Substitutions in a minibinder against a four-helix bundle copper-binding protein

The starting design was a 72-residue minibinder that sat against a four-helix bundle copper-binding protein from Pseudomonadota. Every structure and every change in binding described here was predicted by computation, and none was measured.

Target sequence: MSPVAEIPGEHPVADMKRCIEDCLRCSRVCFSMAMNHCLEQGGPHVEPTHFRLMTICSDLCRLTADAMIANFILHEELCRACARVCEECAASCRDLDGMEECVDACEHCSKSCAAMLRR

Starting design: MPDLSKLSPKQAIRAALEVGEAAGGRIKHYAAQAVVNAKTHEKRIHFLRNLVVASGLSPEEFRKIYDEAAKS

This is the structural model for those sequences.
């Protein structure tokens, strides 16, 4: 685990605010697309591993955002998990038609969460 | 998978709610509602089929649910 930024020392407030926003967006997009687009499409969109991944990614992103908002002492551990789960969710969505918004949201959220770990 | 098209609207809704109870989580509280709120019976059956797949229930688990719903 890196210390708070080597030269600047700490995450800027803007970086955490950005990460919170990316997590909330990712949570909303994953949930909405799972419950609407994926259930409508069927087939590979409702494959149980993929569907579970989308719903868990949504829940974890929301919890991670809440942890940052509340200044929960272990928010970095949630960011670590969230970055990884978002990466997997993006990968799962890349080969599915009409999932571009979910891929984008997950990729941005993964990068933002990973950035929190570099402090 | 049994023939879902043989279920009436009421039976399909019952099946969806029981799939939700068996699967729990987001399936129970949100996904099953696609079946309940479907505007046509064709869509209801379409969503029920997709819900059953998404749930990950075994064929045996769903067969029990289907048989109970078909009796109602």
């Amino acid at each position: 685990m890196s210390p708070v930024a080597e030269i600047p020392g700490e995450h800027p407030v803007a970086d955490m605010k950005r990460c919170i926003e990316d997590c909330l967006r990712c949570s909303r997009v994953c949930f909405s697309m799972a419950m609407n687009h994926c259930l409508e499409q069927g087939g590979p969109h409702v494959e149980p591993t993929h569907f579970r991944l989308m719903t868990i990614c949504s829940d974890l992103c929301r919890l991670t955002a809440d942890a940052m908002i509340a200044n929960f002492i272990l928010h970095e551990e949630l960011c670590r998990a969230c970055a990884r789960v978002c990466e997997e969710c993006a990968a799962s969505c890349r080969d599915l038609d009409g999932m571009e918004e979910c891929v984008d949201a997950c990729e941005h959220c993964s990068k933002s969460c990973a950035a929190m770990l570099r402090r | 998978m049994p023939d879902l098209s043989k279920l009436s609207p009421k039976q399909a809704i019952r099946a969806a709610l029981e799939v939700g109870e068996a699967a729990g989580g987001r399936i129970k509280h949100y996904a099953a509602q696609a079946v309940v709120n479907a505007k046509t019976h064709e869509k209801r059956i379409h969503f029920l089929r997709n819900l059953v797949v998404a749930s990950g229930l075994s064929p045996e688990e769903f067969r029990k649910i289907y048989d109970e719903a078909a009796k109602s």

The binder met the target with a loop and two helices. In the loop, Arg26 lay against target Phe31 and Thr55 and formed a salt bridge with target Asp59, while Ile27 rested on target Phe51. From helix 2, Tyr30 covered target Phe31 and Met35.

Helix 3 supplied the rest. Binder Lys43 paired with target Glu40, His46 hydrogen-bonded to the backbone of that glutamate, and Phe47 leaned on target Leu39 and Glu40. Binder Asn50 hydrogen-bonded to the backbone of target Leu39 and nestled among target Leu39, Gly42 and Val46. Binder Val53 and Ala54 both touched target Val46, with Ala54 also reaching target Phe51.

Each design below carried one substitution in the binder and was compared with the template, meaning the best design up to that point.

1. The binder with p.Phe47Leu was predicted to outbind the starting design. In helix 3, phenylalanine had touched target Leu39 and Glu40, whereas leucine kept only Leu39. A smaller aliphatic side chain may have fitted more easily against the target leucine, although the contacts alone did not explain the gain. This design became the template.

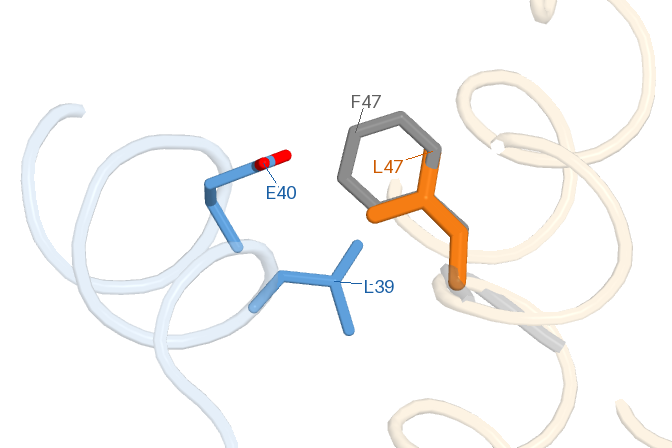
The p.Phe47Leu site, with the old side chain in gray, the new one in orange, and target Leu39 and Glu40 in blue. These views use one predicted model apiece and draw its polar contacts as dashes; only those that persist from model to model count as bonds in the text.

2. Modelled binding by the p.Lys43Leu variant trailed that of the template by a wide margin. The helix 3 lysine had formed a salt bridge with target Glu40, and with leucine there the binder could not be placed reliably. Leucine cannot pair with a carboxylate, so the loss of charge was a likely cause. Lys43 was kept.

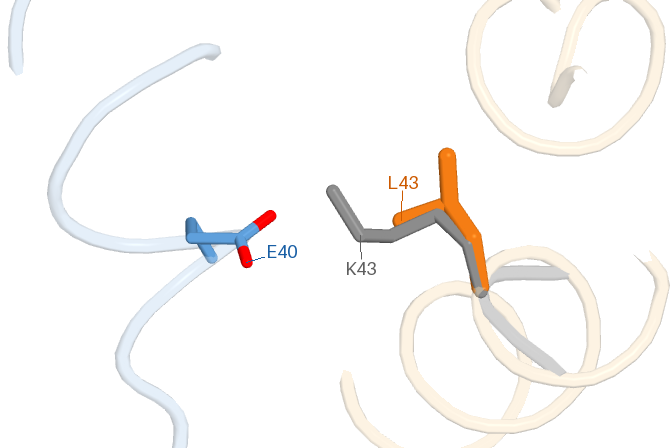
The p.Lys43Leu variant laid onto the template's pose, beside target Glu40.

3. With p.Ala34Lys in place, the binder was expected to bind the target better. Alanine in helix 2 had only grazed target Leu39, but lysine hydrogen-bonded to target Asn36, and binder Leu47 picked up contact with target Glu40. The long, flexible side chain apparently reached a polar partner that a methyl group could not. The substitution joined Leu47 in the template.

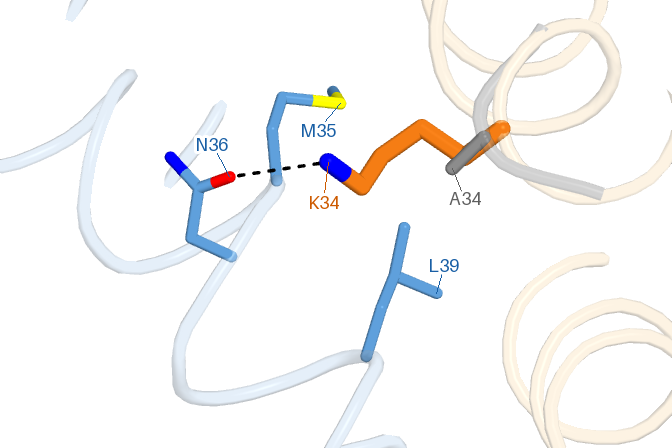
The p.Ala34Lys site with target Met35, Asn36 and Leu39.

4. Against the template, the p.Lys28Met variant roughly tied on predicted affinity. This loop lysine had held no lasting contact, and methionine settled on target Phe51. Binder Ile27 moved from that ring to target Phe31 and Thr55, which binder Arg26 gave up, and binder Ala31 met target Met35. The loop seemed mostly to have exchanged partners, and the substitution was not carried forward.

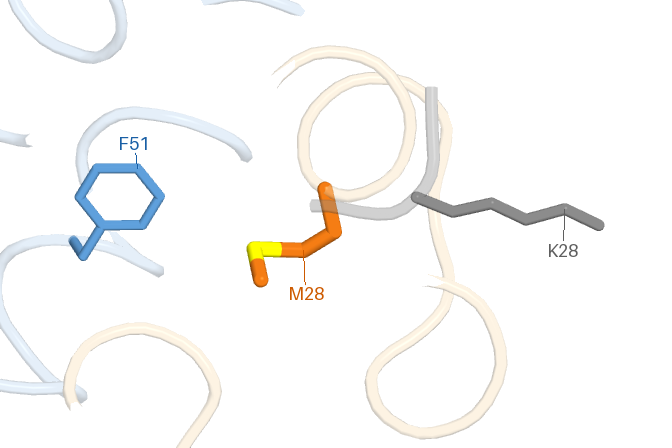
The p.Lys28Met site with target Phe51, the old binder laid onto the new pose.

5. In this binder, p.Val53Arg left computed binding about the same. Arginine in helix 3 preserved valine's contact with target Val46 and extended to target Glu47 and Pro48, without forming a salt bridge. The added surface may have been offset by the cost of ordering a long side chain. The template retained Val53.

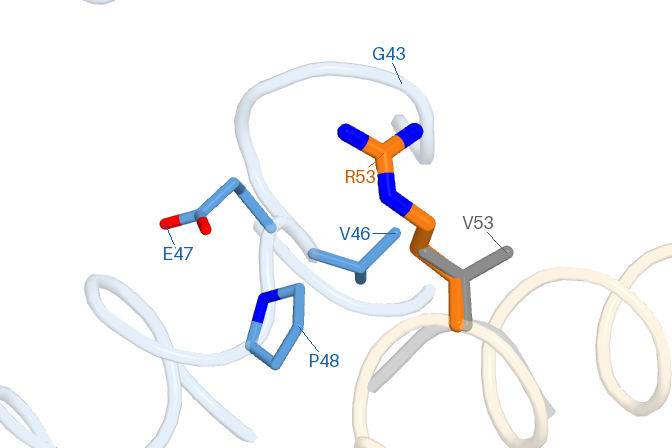
The p.Val53Arg site with target Val46, Glu47 and Pro48.

6. In comparison to the template, the binder carrying p.Ala54Trp showed a large loss of predicted affinity. Alanine in helix 3 had fitted against target Val46 and Phe51, and the tryptophan variant had no dependable docking arrangement. Although both partners are hydrophobic, there was probably too little room between them and the helix for an indole ring. Ala54 stayed.

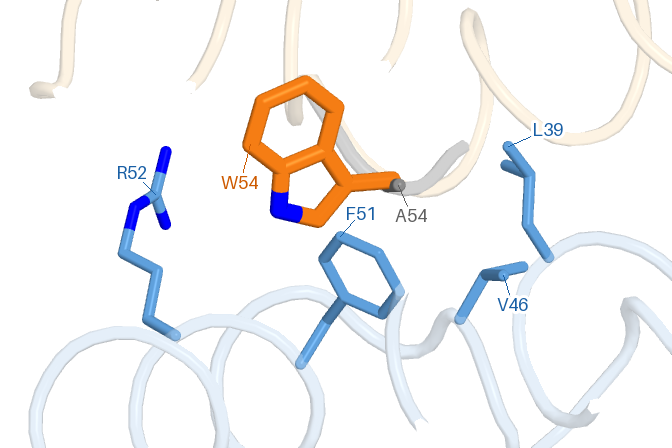
The p.Ala54Trp site with target Leu39, Val46, Phe51 and Arg52.

7. The binder with p.Asn50Ile was predicted to underperform the template severely. Asparagine had hydrogen-bonded to the backbone of target Leu39 and lain against target Gly42 and Val46, where a target helix gives way to a loop. With isoleucine, the binder's position became uncertain. A branched, nonpolar side chain cannot make that bond and may also have fitted poorly, and the template kept Asn50.

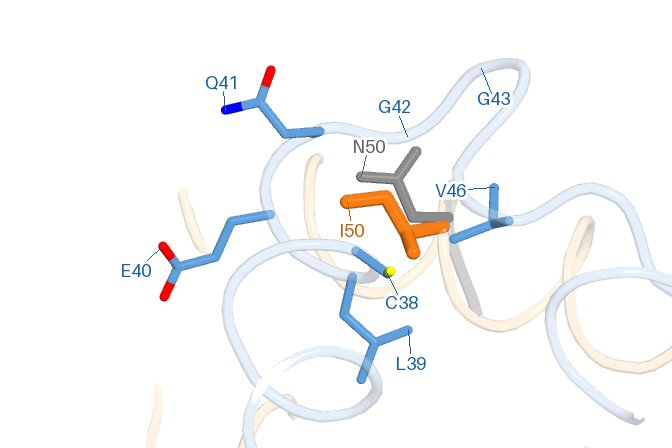
The p.Asn50Ile variant laid onto the template's pose, near target Leu39, Gly42 and Val46.

8. Modelled binding by the p.His46Lys variant resembled that of the template. Histidine and lysine each reached from helix 3 to hydrogen-bond with the backbone of target Glu40. This suggested that a polar group able to make the bond was sufficient and the ring dispensable. His46 remained in place.

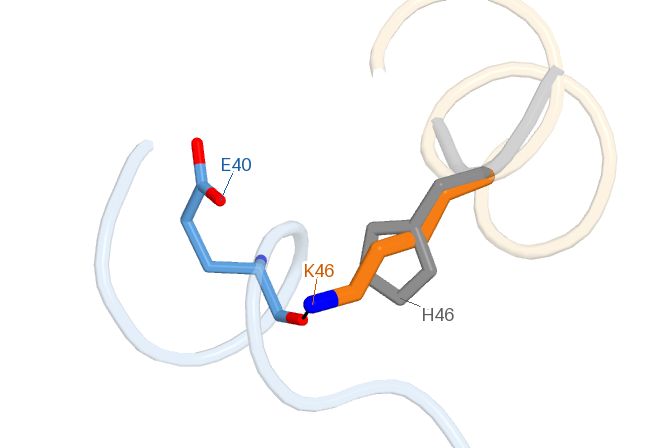
The p.His46Lys site with target Glu40.

9. With p.Leu47Gly in place, the binder was expected to bind the target less well. Leucine had lain against target Leu39 and Glu40, while glycine made no consistent contact. Glycine removes hydrophobic surface and also tends to destabilize helices. Taken with the first design, this pointed to a preference for intermediate size, and Leu47 was retained.

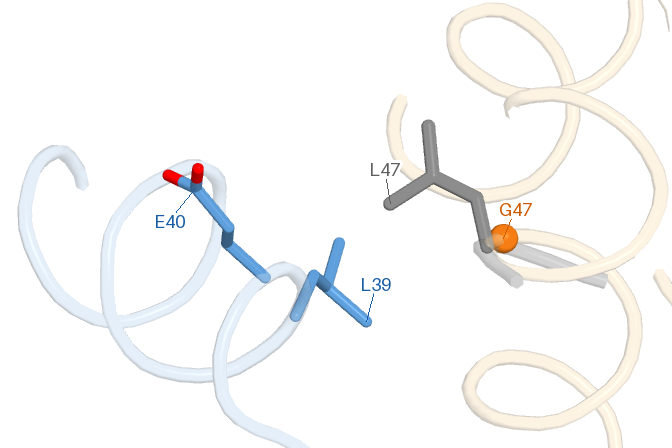
The p.Leu47Gly site with target Leu39 and Glu40.

10. Against the template, the p.Lys34Trp variant lost heavily on predicted affinity. Tryptophan traded the hydrogen bond to target Asn36 for packing against target Met35 and Leu39. Alanine had also lacked that bond at a smaller cost, so the bulk of the ring probably added a penalty of its own. Lys34 was kept.

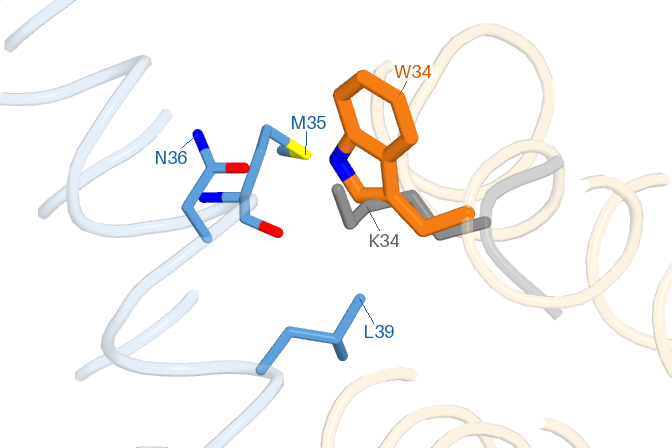
The p.Lys34Trp site with target Met35, Asn36 and Leu39.

11. In this binder, p.Tyr30Ala boosted computed binding. Alanine in helix 2 still touched target Met35 but no longer reached target Phe31, and the neighbouring loop changed partners. Binder Arg26 left target Phe31, Thr55 and Asp59 for target Arg52, while binder Lys28 moved onto target Phe31 and Met35. In this design Lys28 also touched target Thr55 and formed a salt bridge with target Asp59. Removing the ring may have made room for that arrangement. Ala30 joined Lys34 and Leu47 in the template.

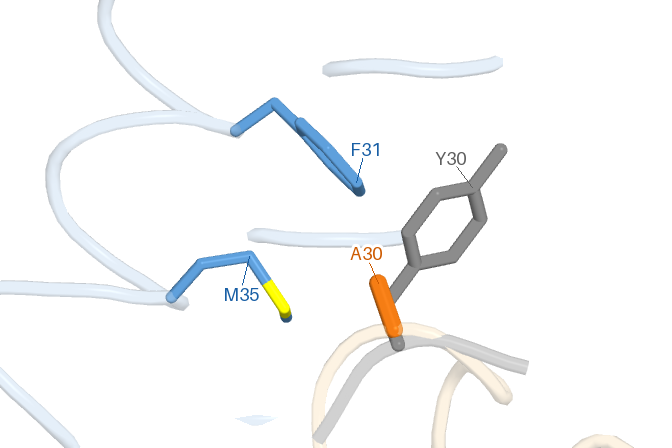
The p.Tyr30Ala site with target Phe31 and Met35.

12. In comparison to the template, the binder carrying p.Ile27His showed a loss of predicted affinity. The loop isoleucine had rested on target Phe51. Histidine instead met target Phe31, Met35, Thr55 and Asp59, hydrogen-bonding to Asp59 and the Thr55 backbone. Binder Ala30 gained target Phe31, but binder Lys28 lost target Phe31 and Met35, and binder Arg26 lost target Arg52. The new bonds apparently did not repay the displaced packing, and Ile27 stayed.

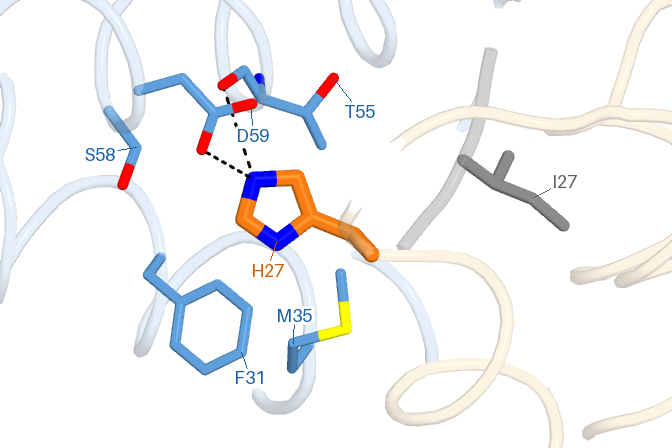
The p.Ile27His site with target Phe31, Met35, Thr55 and Asp59, the old binder laid onto the new pose.

13. The binder with p.Leu51Phe was predicted to underperform the template. Both side chains merely brushed target Leu39 from helix 3, and the only contact lost was between binder Arg26 and target Arg52. The local contacts offered no clear explanation. Leu51 was retained.

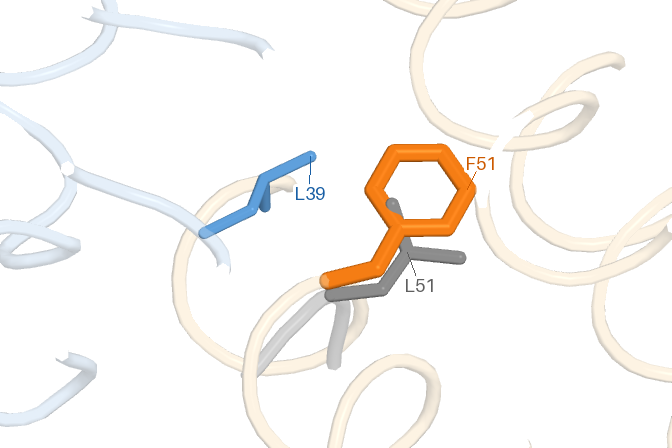
The p.Leu51Phe site with target Leu39.

14. Modelled binding by the p.Arg26Tyr variant trailed that of the template. The loop arginine had lain against target Arg52, whereas tyrosine only skimmed target Thr55. Binder Lys28 lost its contact with that threonine, although binder Ala30 gained target Phe31. A rigid ring may have followed this surface less well than a flexible chain. Arg26 was kept.

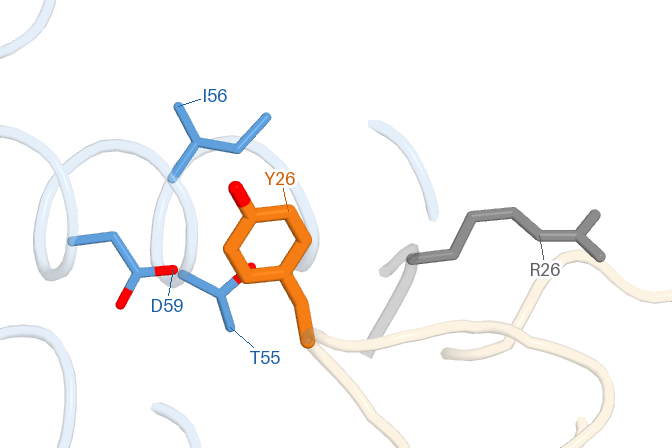
The p.Arg26Tyr site with target Thr55, Ile56 and Asp59, the old binder laid onto the new pose.

15. With p.Lys28His in place, the binder was expected to bind the target more weakly. Lysine had stretched across target Phe31, Met35 and Thr55 to pair with Asp59, while histidine touched only target Phe51. Binder Arg26 returned from target Arg52 to target Phe31 and Asp59, and binder Ile27 gained target Thr55. Shorter and mostly uncharged, histidine probably could not fill lysine's role. Methionine had been tolerated here, but before lysine had steady contacts to lose. Lys28 remained.

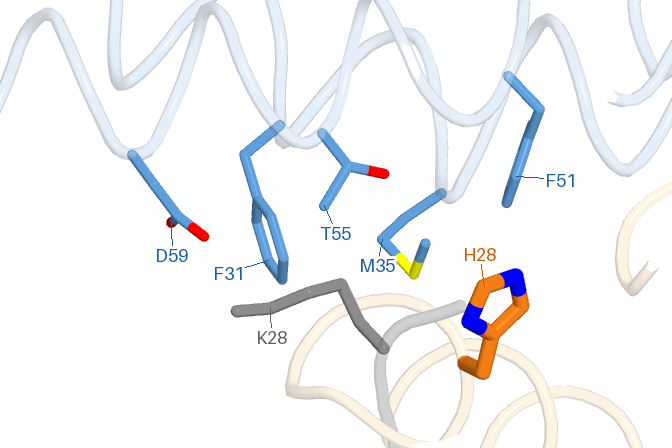
The p.Lys28His site with target Phe31, Met35, Phe51, Thr55 and Asp59.

16. Against the template, the p.Asn50Gly variant lost by a wide margin on predicted affinity. Glycine lacked the hydrogen bond to the target Leu39 backbone and scarcely reached target Leu39 and Val46. The binder shifted, with Arg26 leaving target Arg52 and Lys28 leaving target Phe31 and Met35. Since isoleucine had also fared badly, the asparagine amide seemed to hold the interface in register. The template was unchanged.

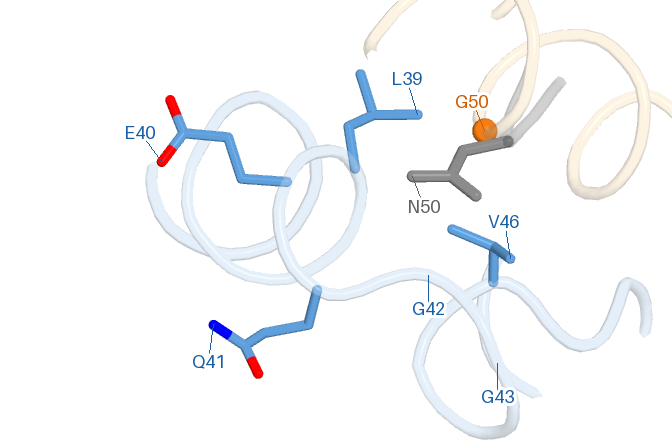
The p.Asn50Gly site with target Leu39, Gly42 and Val46.

The best design overall was design 11, carrying p.Tyr30Ala + p.Ala34Lys + p.Phe47Leu. It was predicted to bind far better than the starting design, and its interface was modelled with confidence.

Final design: MPDLSKLSPKQAIRAALEVGEAAGGRIKHAAAQKVVNAKTHEKRIHLLRNLVVASGLSPEEFRKIYDEAAKS

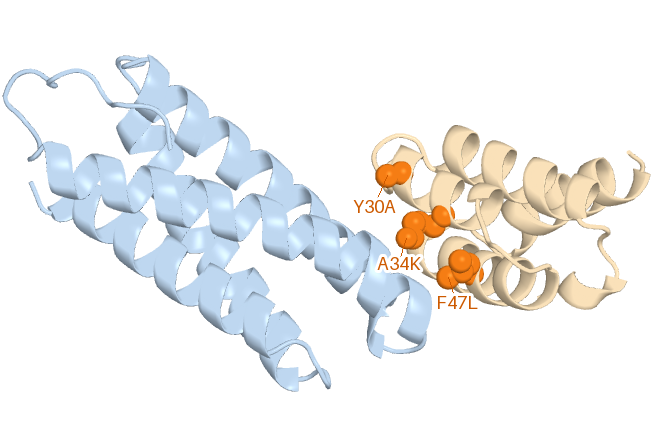
The whole final complex, with the target in pale blue, the binder in pale orange, and the side chains that differ from the start as orange spheres.

Along binder helix 3, the predictions favored asparagine at position 50, bonded to the target Leu39 backbone, and a small residue at 54 against target Val46 and Phe51. Position 47 did best with a medium-sized hydrophobic side chain. Lysine was strongly preferred to leucine at 43, although its salt bridge to target Glu40 was not among the final contacts. Position 46 accepted histidine or lysine, and position 53 valine or arginine.

In binder helix 2 and the loop, the predictions favored a long polar side chain at 34 to reach target Asn36, and alanine at 30 together with lysine at 28, which crossed target Phe31 and Met35 and paired with target Asp59. They also preferred isoleucine at 27 against target Phe51 and arginine at 26 against target Arg52. They argued against glycine at 47, losing the amide at 50 or the charge at 43, and the rings tried at 26, 27, 28, 30, 47 and 51, with tryptophan at 34 or 54 especially costly.